Nanobody replacements against a DUF1127 protein

The target is a DUF1127 domain-containing protein from Acuticoccus: MTTNTTVARSRGTSILGAIAQKLRHAYTIRRRRAAFARMLNLDHHVLEDIGLTRADIYWGMSLPLEENAAVVVRNKRIADRRYGR

Starting nanobody, numbered sequentially like the target: DVQLVESGGGVVQPGGSLRLSCVASGYAVSDNANGWYRQAPGKEREKVAHINIFGTTFYADSAKGRFTISRDESKNTVYLQMNSLRPEDTAAYYCRAFLIDSTAFYWGQGTLVTVSS

Backbone model:
Amino acid sequence: MTTNTTVARSRGTSILGAIAQKLRHAYTIRRRRAAFARMLNLDHHVLEDIGLTRADIYWGMSLPLEENAAVVVRNKRIADRRYGR
Amino acid sequence: DVQLVESGGGVVQPGGSLRLSCVASGYAVSDNANGWYRQAPGKEREKVAHINIFGTTFYADSAKGRFTISRDESKNTVYLQMNSLRPEDTAAYYCRAFLIDSTAFYWGQGTLVTVSS
């Protein structure tokens, strides 16, 4: 096994490795979005301390799953303030 | 990976000053929210000062005019400058962070401040 599994070792980054990496990525982005959505459960005062509103969270939840919603919301609000929006 | 380490607490006479430090590792203090909280014996933990994710600062009424929250990006450190200290400021002081990338909160271990004559 350990000495003669050259195909698995040499192809550790091949098909099986690529599938495993995609599964880890999918799990990571889903967990991140779930954490973002759970911010709706935070007390209003806690959200104010962070600087986010419930409207921000609802909008962020509409973003593609691959986006880090918290980061995109923050960047949008910075851009809106800079350009008077 | 994420750590917050408070320091700078100690014993000081009324009217004195202290500067608390919260050294962060595993994330950058800029672009995130940071705050200082305190808990006196027999009391609930209360907010003292906070910087939101946009860099805006807020202070509890008990801290306004006496305490200043700030941060130094080059040292990755959040500070609480405490002036005109009173015995009622005696408490354990805790640093808290909200990390936007992970959408999560972290706490430091606390540093003790004692104001007594």

All structures and binding outcomes here are computed predictions, and none comes from a laboratory measurement.

The first step is His50Tyr + Asp101Arg. The binder's His50, in CDR2, touches target Asp49 and hydrogen-bonds to its backbone, while Asp101, in CDR3, bonds through its own backbone to target Asn68. The pair is a predicted gain and becomes the baseline. Tyr50 gives up the hydrogen bond but reaches target Ile50, as does binder Ala33, and Arg101 keeps its backbone bond. Better burial of Ile50 may be responsible, though neither replacement is tested alone.

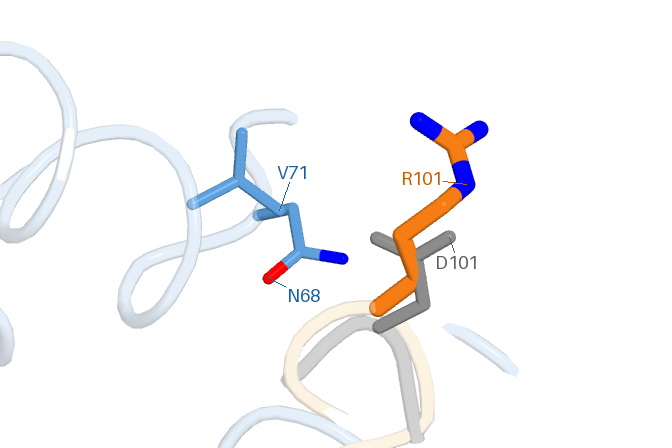
Asp101Arg near target Asn68 and Val71, with the old side chain gray, the new one orange and target residues blue. Throughout, dashed lines are the polar contacts of just the one model drawn; only those that persist from model to model count as bonds in the text.

Next comes Asp31Gln + Phe54Gln. Asp31, in CDR1, forms a salt bridge with target Arg74, and Phe54, in CDR2, lies against target Gly51, Arg74, Arg77 and Ile78. The predicted loss is large. Gln54 finds hydrogen bonds to target Arg77 and Arg81, but the salt bridge goes, the pose shifts and CDR3 loses its contacts with target Val71 and Asn68. The new bonds probably cannot repay the lost packing and charge pairing.

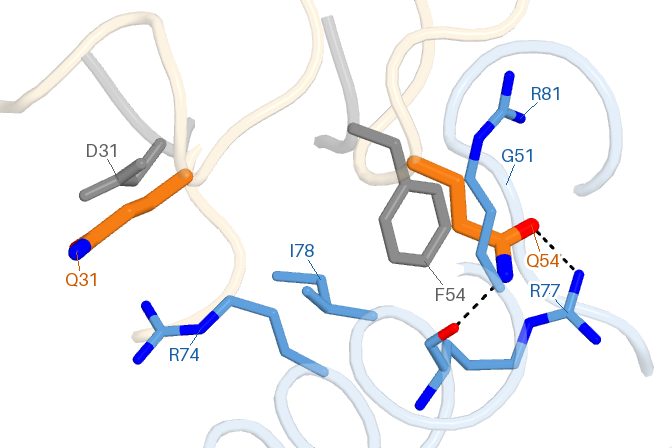
Phe54Gln and Asp31Gln with target Gly51, Arg74, Arg77, Ile78 and Arg81.

Ile100Phe changes a CDR3 residue that rests on target Ala70, Val71 and Arg74. It is predicted to be beneficial and joins the baseline. The ring keeps those neighbors and adds target Leu52, suggesting that it fills a largely hydrophobic site more completely. Elsewhere, binder Phe58 settles onto target Glu48 and Asp49, Tyr50 leaves target Ile50, and Asp31 trades its salt bridge for a backbone bond to Arg74.

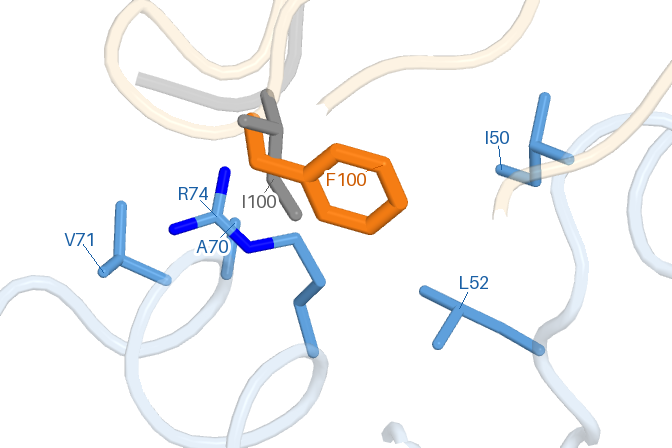
Ile100Phe among target Ile50, Leu52, Ala70, Val71 and Arg74.

The following step is Asp31Tyr + Asn52Asp + Thr56Pro + Phe105Asn. Besides Asp31 at target Arg74, it affects Asn52 on target Ile50 and Gly51, Thr56 grazing target Arg81, and Phe105 on target Leu42, Val46 and Ile50. The set is predicted to be very harmful, and no reliable complex emerges. Removing Phe105 from a hydrophobic patch and adding an acid near target Asp49 are both plausible causes.

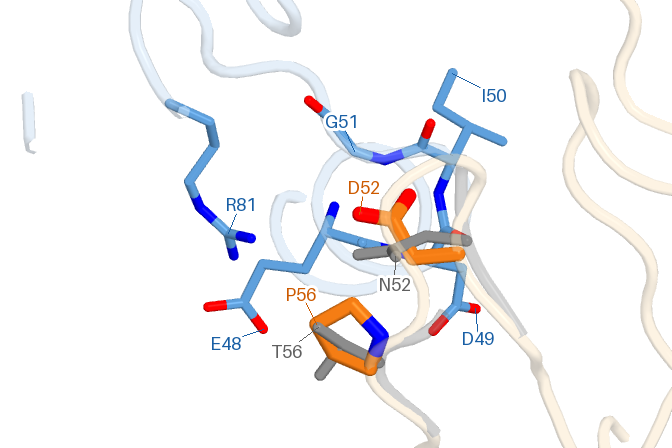
Asn52Asp and Thr56Pro, overlaid on the earlier pose, near target Glu48, Asp49, Ile50, Gly51 and Arg81.

Tyr50His + Thr56Ser + Phe100Ile + Arg101Asp restores the starting residues that face target Asp49, Leu52 and Asn68, and trims the peripheral Thr56. The variant is far inferior by the score. The Asp31 salt bridge returns, but position 100 loses target Leu52, Ala33 loses target Ile50, and Ser56 makes no lasting contact. This fits the idea that the added hydrophobic packing is worth more than that salt bridge.

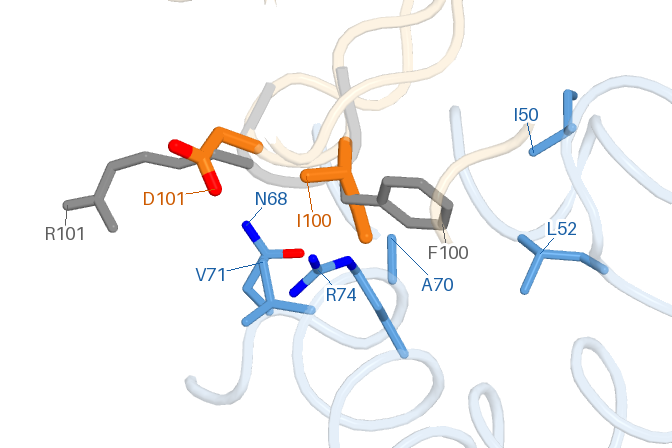
Phe100Ile and Arg101Asp with target Ile50, Leu52, Asn68, Ala70, Val71 and Arg74.

In Phe58Leu + Thr103His, the outgoing residues are the CDR2 ring over target Glu48 and Asp49 and a CDR3 threonine against target Ala35, Phe36 and Ala70. A large predicted loss follows, with no dependable pose. Histidine may be too bulky for the threonine's site, although losing the ring could also matter.

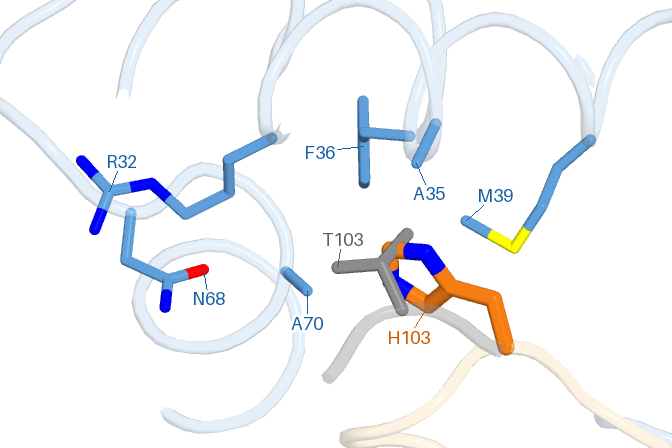
Thr103His near target Arg32, Ala35, Phe36, Met39, Asn68 and Ala70.

Another step combines Ala33Ile + Tyr50Arg + Asn52Lys + Phe98Ala. Ala33, Asn52 and the CDR3 residue Phe98 all touch target Ile50. Phe98 also meets target Met39, and Tyr50 meets target Asp49. The combination is predicted to be strongly deleterious, leaving the binder without a trustworthy placement. It probably crowds Ile50 with larger side chains while opening a cavity where the ring sits.

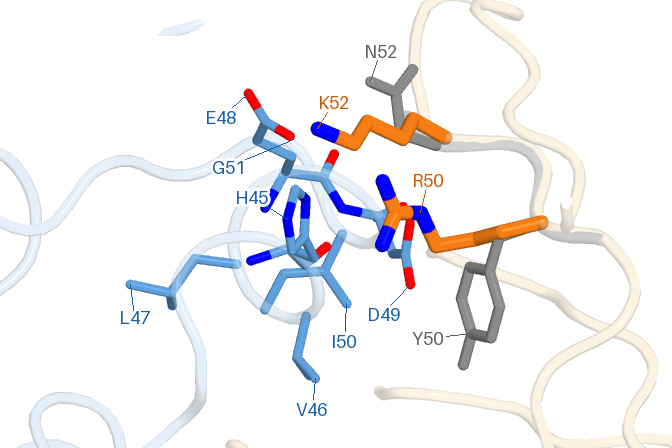
Asn52Lys and Tyr50Arg, superimposed on the earlier pose, beside target residues His45 through Gly51.

Ile53Val + Phe58Thr + Arg101Asp + Thr103Leu spans CDR2 and CDR3. Ile53 touches target Arg74, Phe58 covers target Glu48 and Asp49, Arg101 bonds to target Asn68, and Thr103 sits by target Ala35, Phe36 and Ala70. This is a predicted loss. Each new residue adds something: Val53 reaches target Ile78, Thr58 bonds to Asp49, Asp101 bonds further to Asn68, and Leu103 reaches target Met39. However, Phe100 slips off target Val71 and Phe105 off target Leu42, so CDR3 may be seated less well.

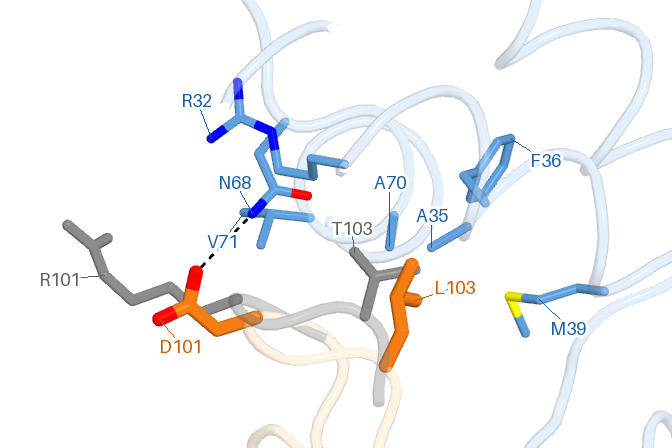
Thr103Leu and Arg101Asp with target Arg32, Ala35, Phe36, Met39, Asn68, Ala70 and Val71.

Phe54Leu shrinks the residue that now lies on target Gly51, Arg77, Ile78 and Arg81. It is predicted to be neutral, and the baseline keeps Phe54. Leucine retains all but Gly51, while binder Asn52 gains a bond to the backbone of target Glu48. Nonpolar bulk seems sufficient here, since arginine stems, like isoleucine, offer a hydrocarbon surface.

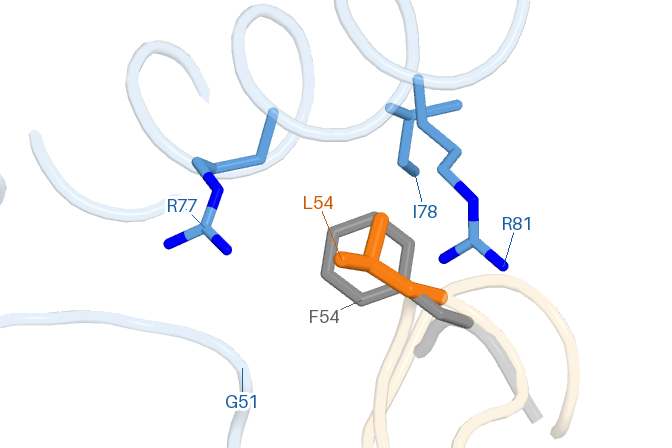
Phe54Leu against target Gly51, Arg77, Ile78 and Arg81.

Thr103Leu now appears alone, at the site formed by target Ala35, Phe36 and Ala70. It is predicted to be very harmful. Leucine again reaches target Met39, and again Phe100 loses target Val71 and Phe105 loses target Leu42. Phe54 also leaves target Ile78. The larger side chain probably acts as a wedge, making a local contact at the expense of packing elsewhere.

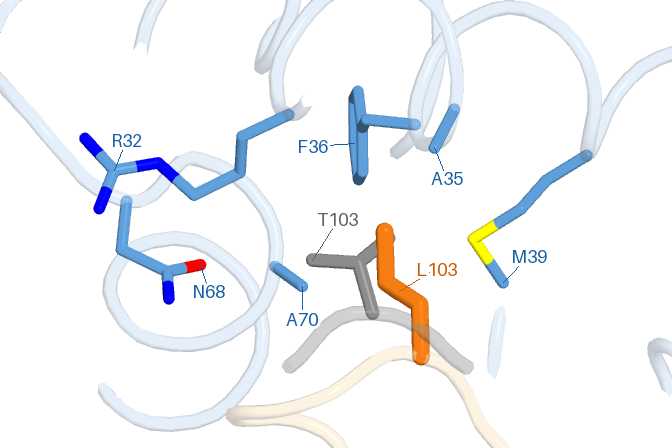
Thr103Leu near target Arg32, Ala35, Phe36, Met39, Asn68 and Ala70.

Phe58Tyr + Thr103Tyr adds a hydroxyl to the ring over target Glu48 and Asp49 and puts an aromatic in the threonine's place beside target Phe36. The design is far inferior by the score and cannot be placed with confidence. Crowding at position 103 would fit the leucine and histidine results, but Tyr58 may share the blame.

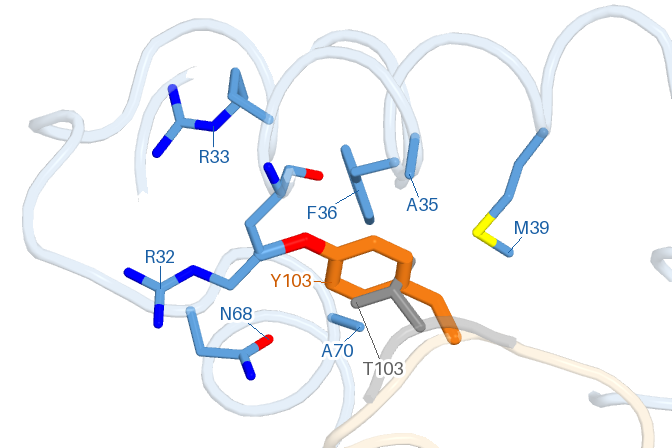
Thr103Tyr near target Arg32, Arg33, Ala35, Phe36, Met39, Asn68 and Ala70.

With Asp31Asn + Phe58Tyr, the same ring is altered along with the residue whose backbone bonds to target Arg74. The prediction is a large loss. Asn31 still hydrogen-bonds to Arg74, but Tyr58 has no stable partner. Binder Ile53 gains target Ile50 and Leu52, while Phe100 loses Leu52 and Phe54 loses target Arg81. Either the hydroxyl or the missing charge could be unsettling the fit.

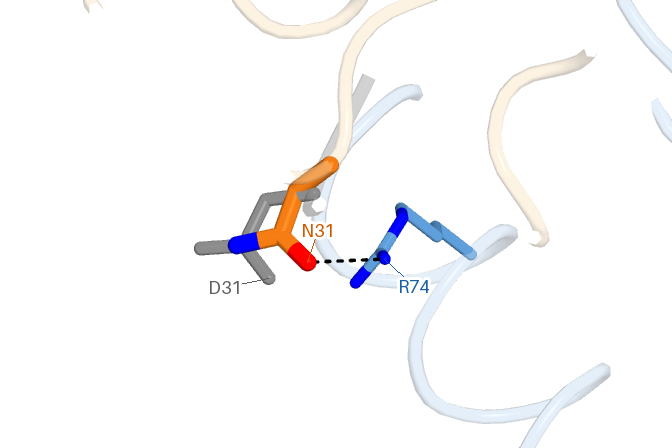
Asp31Asn beside target Arg74.

Asn52His + Ile53Glu replaces CDR2 neighbors, the first on target Ile50 and Gly51 and the second on target Arg74. The pair is predicted to be highly deleterious and yields no credible pose. Glutamate might seem a natural partner for arginine, but this position also lies near target Ile50 and Ile78, where burying a charge is likely costly. Histidine may also crowd the target's loop.

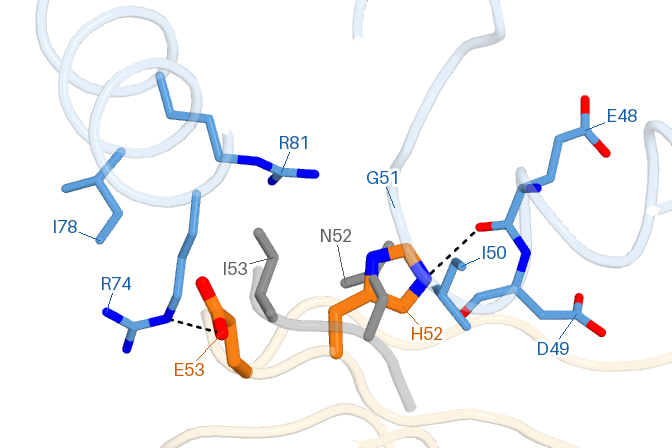
Asn52His and Ile53Glu near target Glu48, Asp49, Ile50, Gly51, Arg74, Ile78 and Arg81.

Tyr50Arg, taken alone, changes a ring resting on target Asp49. It is predicted to be harmless, with no real gain, so the baseline stands. Arg50 forms a salt bridge with Asp49, while the framework residue Lys47 loses its packing there. Lys47 already pairs with that acid, so another positive charge may add little.

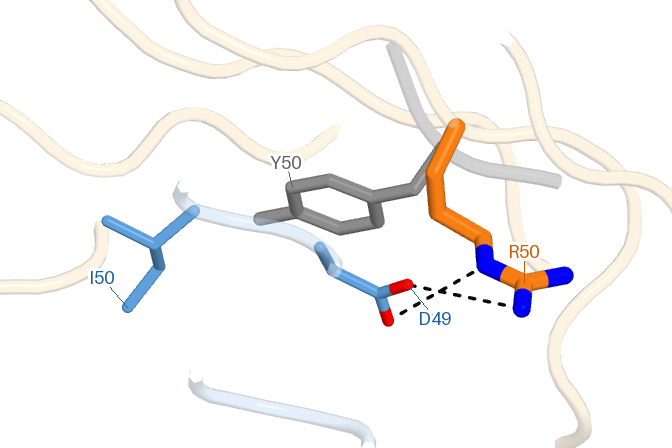
Tyr50Arg with target Asp49 and Ile50.

The next step is Tyr50Arg + Ile53Val + Phe54Leu + Arg101Val. The old residues meet the target at Asp49, at Arg74, around Ile78 and at Asn68, respectively. The set is predicted to be helpful and becomes the baseline. Arg50 pairs with Asp49, Val53 gains Ile78 and a backbone-to-backbone bond with target Ile50, Leu54 bonds through its backbone to target Arg81, and Val101 adds packing on target Val71. Binder Asn52 bonds to the backbone of target Glu48, and Thr103 shifts toward target Met39. Since Arg50 and Leu54 are each neutral alone, the benefit may come from the valines or from the combination letting CDR2 sit closer.

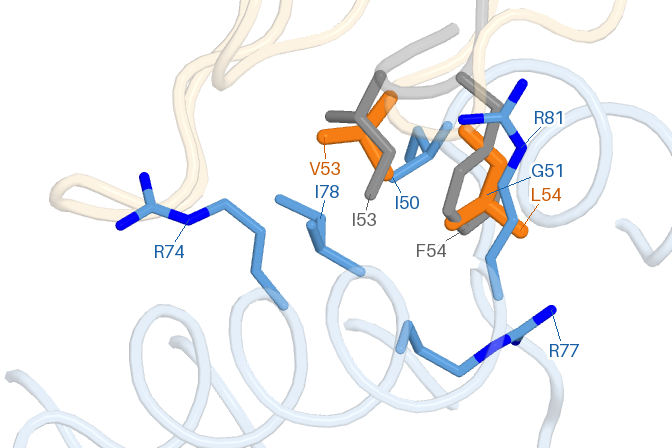
Phe54Leu and Ile53Val with target Ile50, Gly51, Arg74, Arg77, Ile78 and Arg81.

Phe58Leu + Phe100Leu removes the ring on target Glu48 and Asp49 and the ring now among target Ile50, Leu52, Ala70 and Arg74. The predicted loss is large. Leu58 keeps only Glu48, and Leu100 lets go of Ile50 and Leu52. Like isoleucine, leucine appears too small to span the site at position 100, though its share of the loss is uncertain.

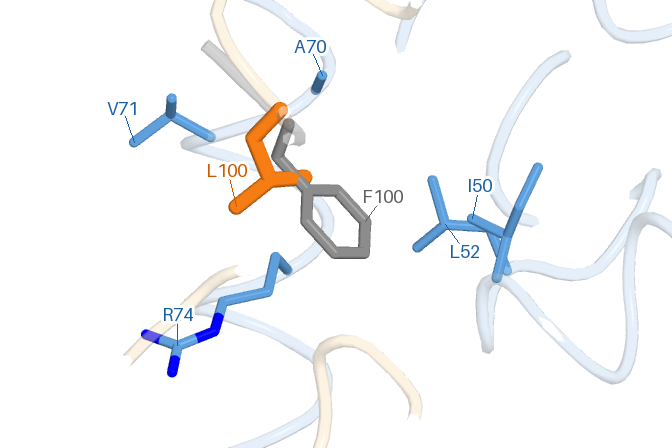
Phe100Leu among target Ile50, Leu52, Ala70, Val71 and Arg74.

Phe98Leu changes the CDR3 ring between target Met39 and Ile50. It is predicted to be severely harmful, and no reliable binding pose remains. Because leucine is also hydrophobic, the ring's size and flat shape probably matter here.

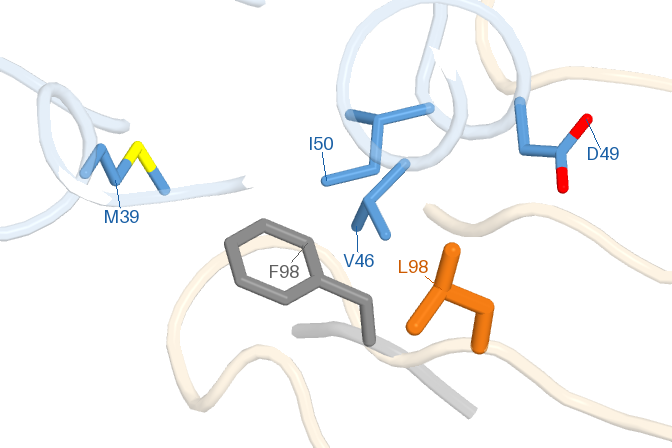
Phe98Leu near target Met39, Val46, Asp49 and Ile50.

The best design, far superior to the start by the score, carries His50Arg + Ile53Val + Phe54Leu + Ile100Phe + Asp101Val: DVQLVESGGGVVQPGGSLRLSCVASGYAVSDNANGWYRQAPGKEREKVARINVLGTTFYADSAKGRFTISRDESKNTVYLQMNSLRPEDTAAYYCRAFLFVSTAFYWGQGTLVTVSS

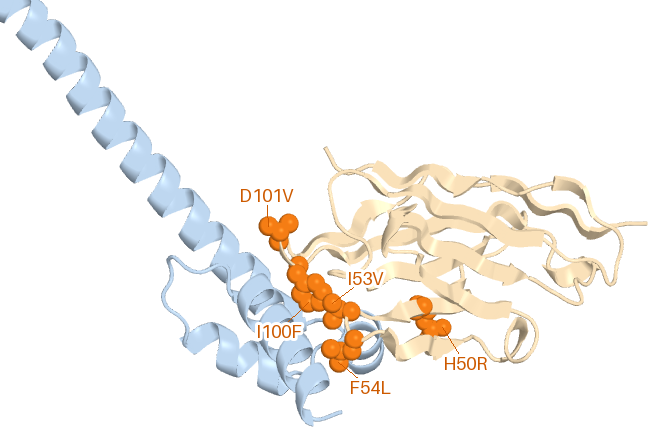
The final complex, with the target pale blue, the binder pale orange and side chains that differ from the start as orange spheres.

The predictions favor a binder that encloses target Ile50 and covers the nonpolar surface around Met39, Leu52 and Ala70. Phenylalanines at binder positions 98 and 100 have the clearest support, each from a single replacement. Ala33, Asn52 and Phe105 complete the enclosure, though they are changed only in groups. Position 103, beside target Phe36, favors the small threonine over leucine, and probably over aromatic rings.

Around this core, the predictions favor valine at binder position 53 and leucine or phenylalanine at 54, against target Ile78 and the neighboring arginines. Valine at 101 keeps the backbone bond to target Asn68 while touching Val71. Target Asp49 accepts tyrosine or arginine at binder position 50, alongside Lys47, and every variant that replaces Phe58 or Asp31 fares worse, always in company with other replacements. The changes to avoid are shrinking the central rings, enlarging position 103, and trading hydrophobic packing for polar contacts.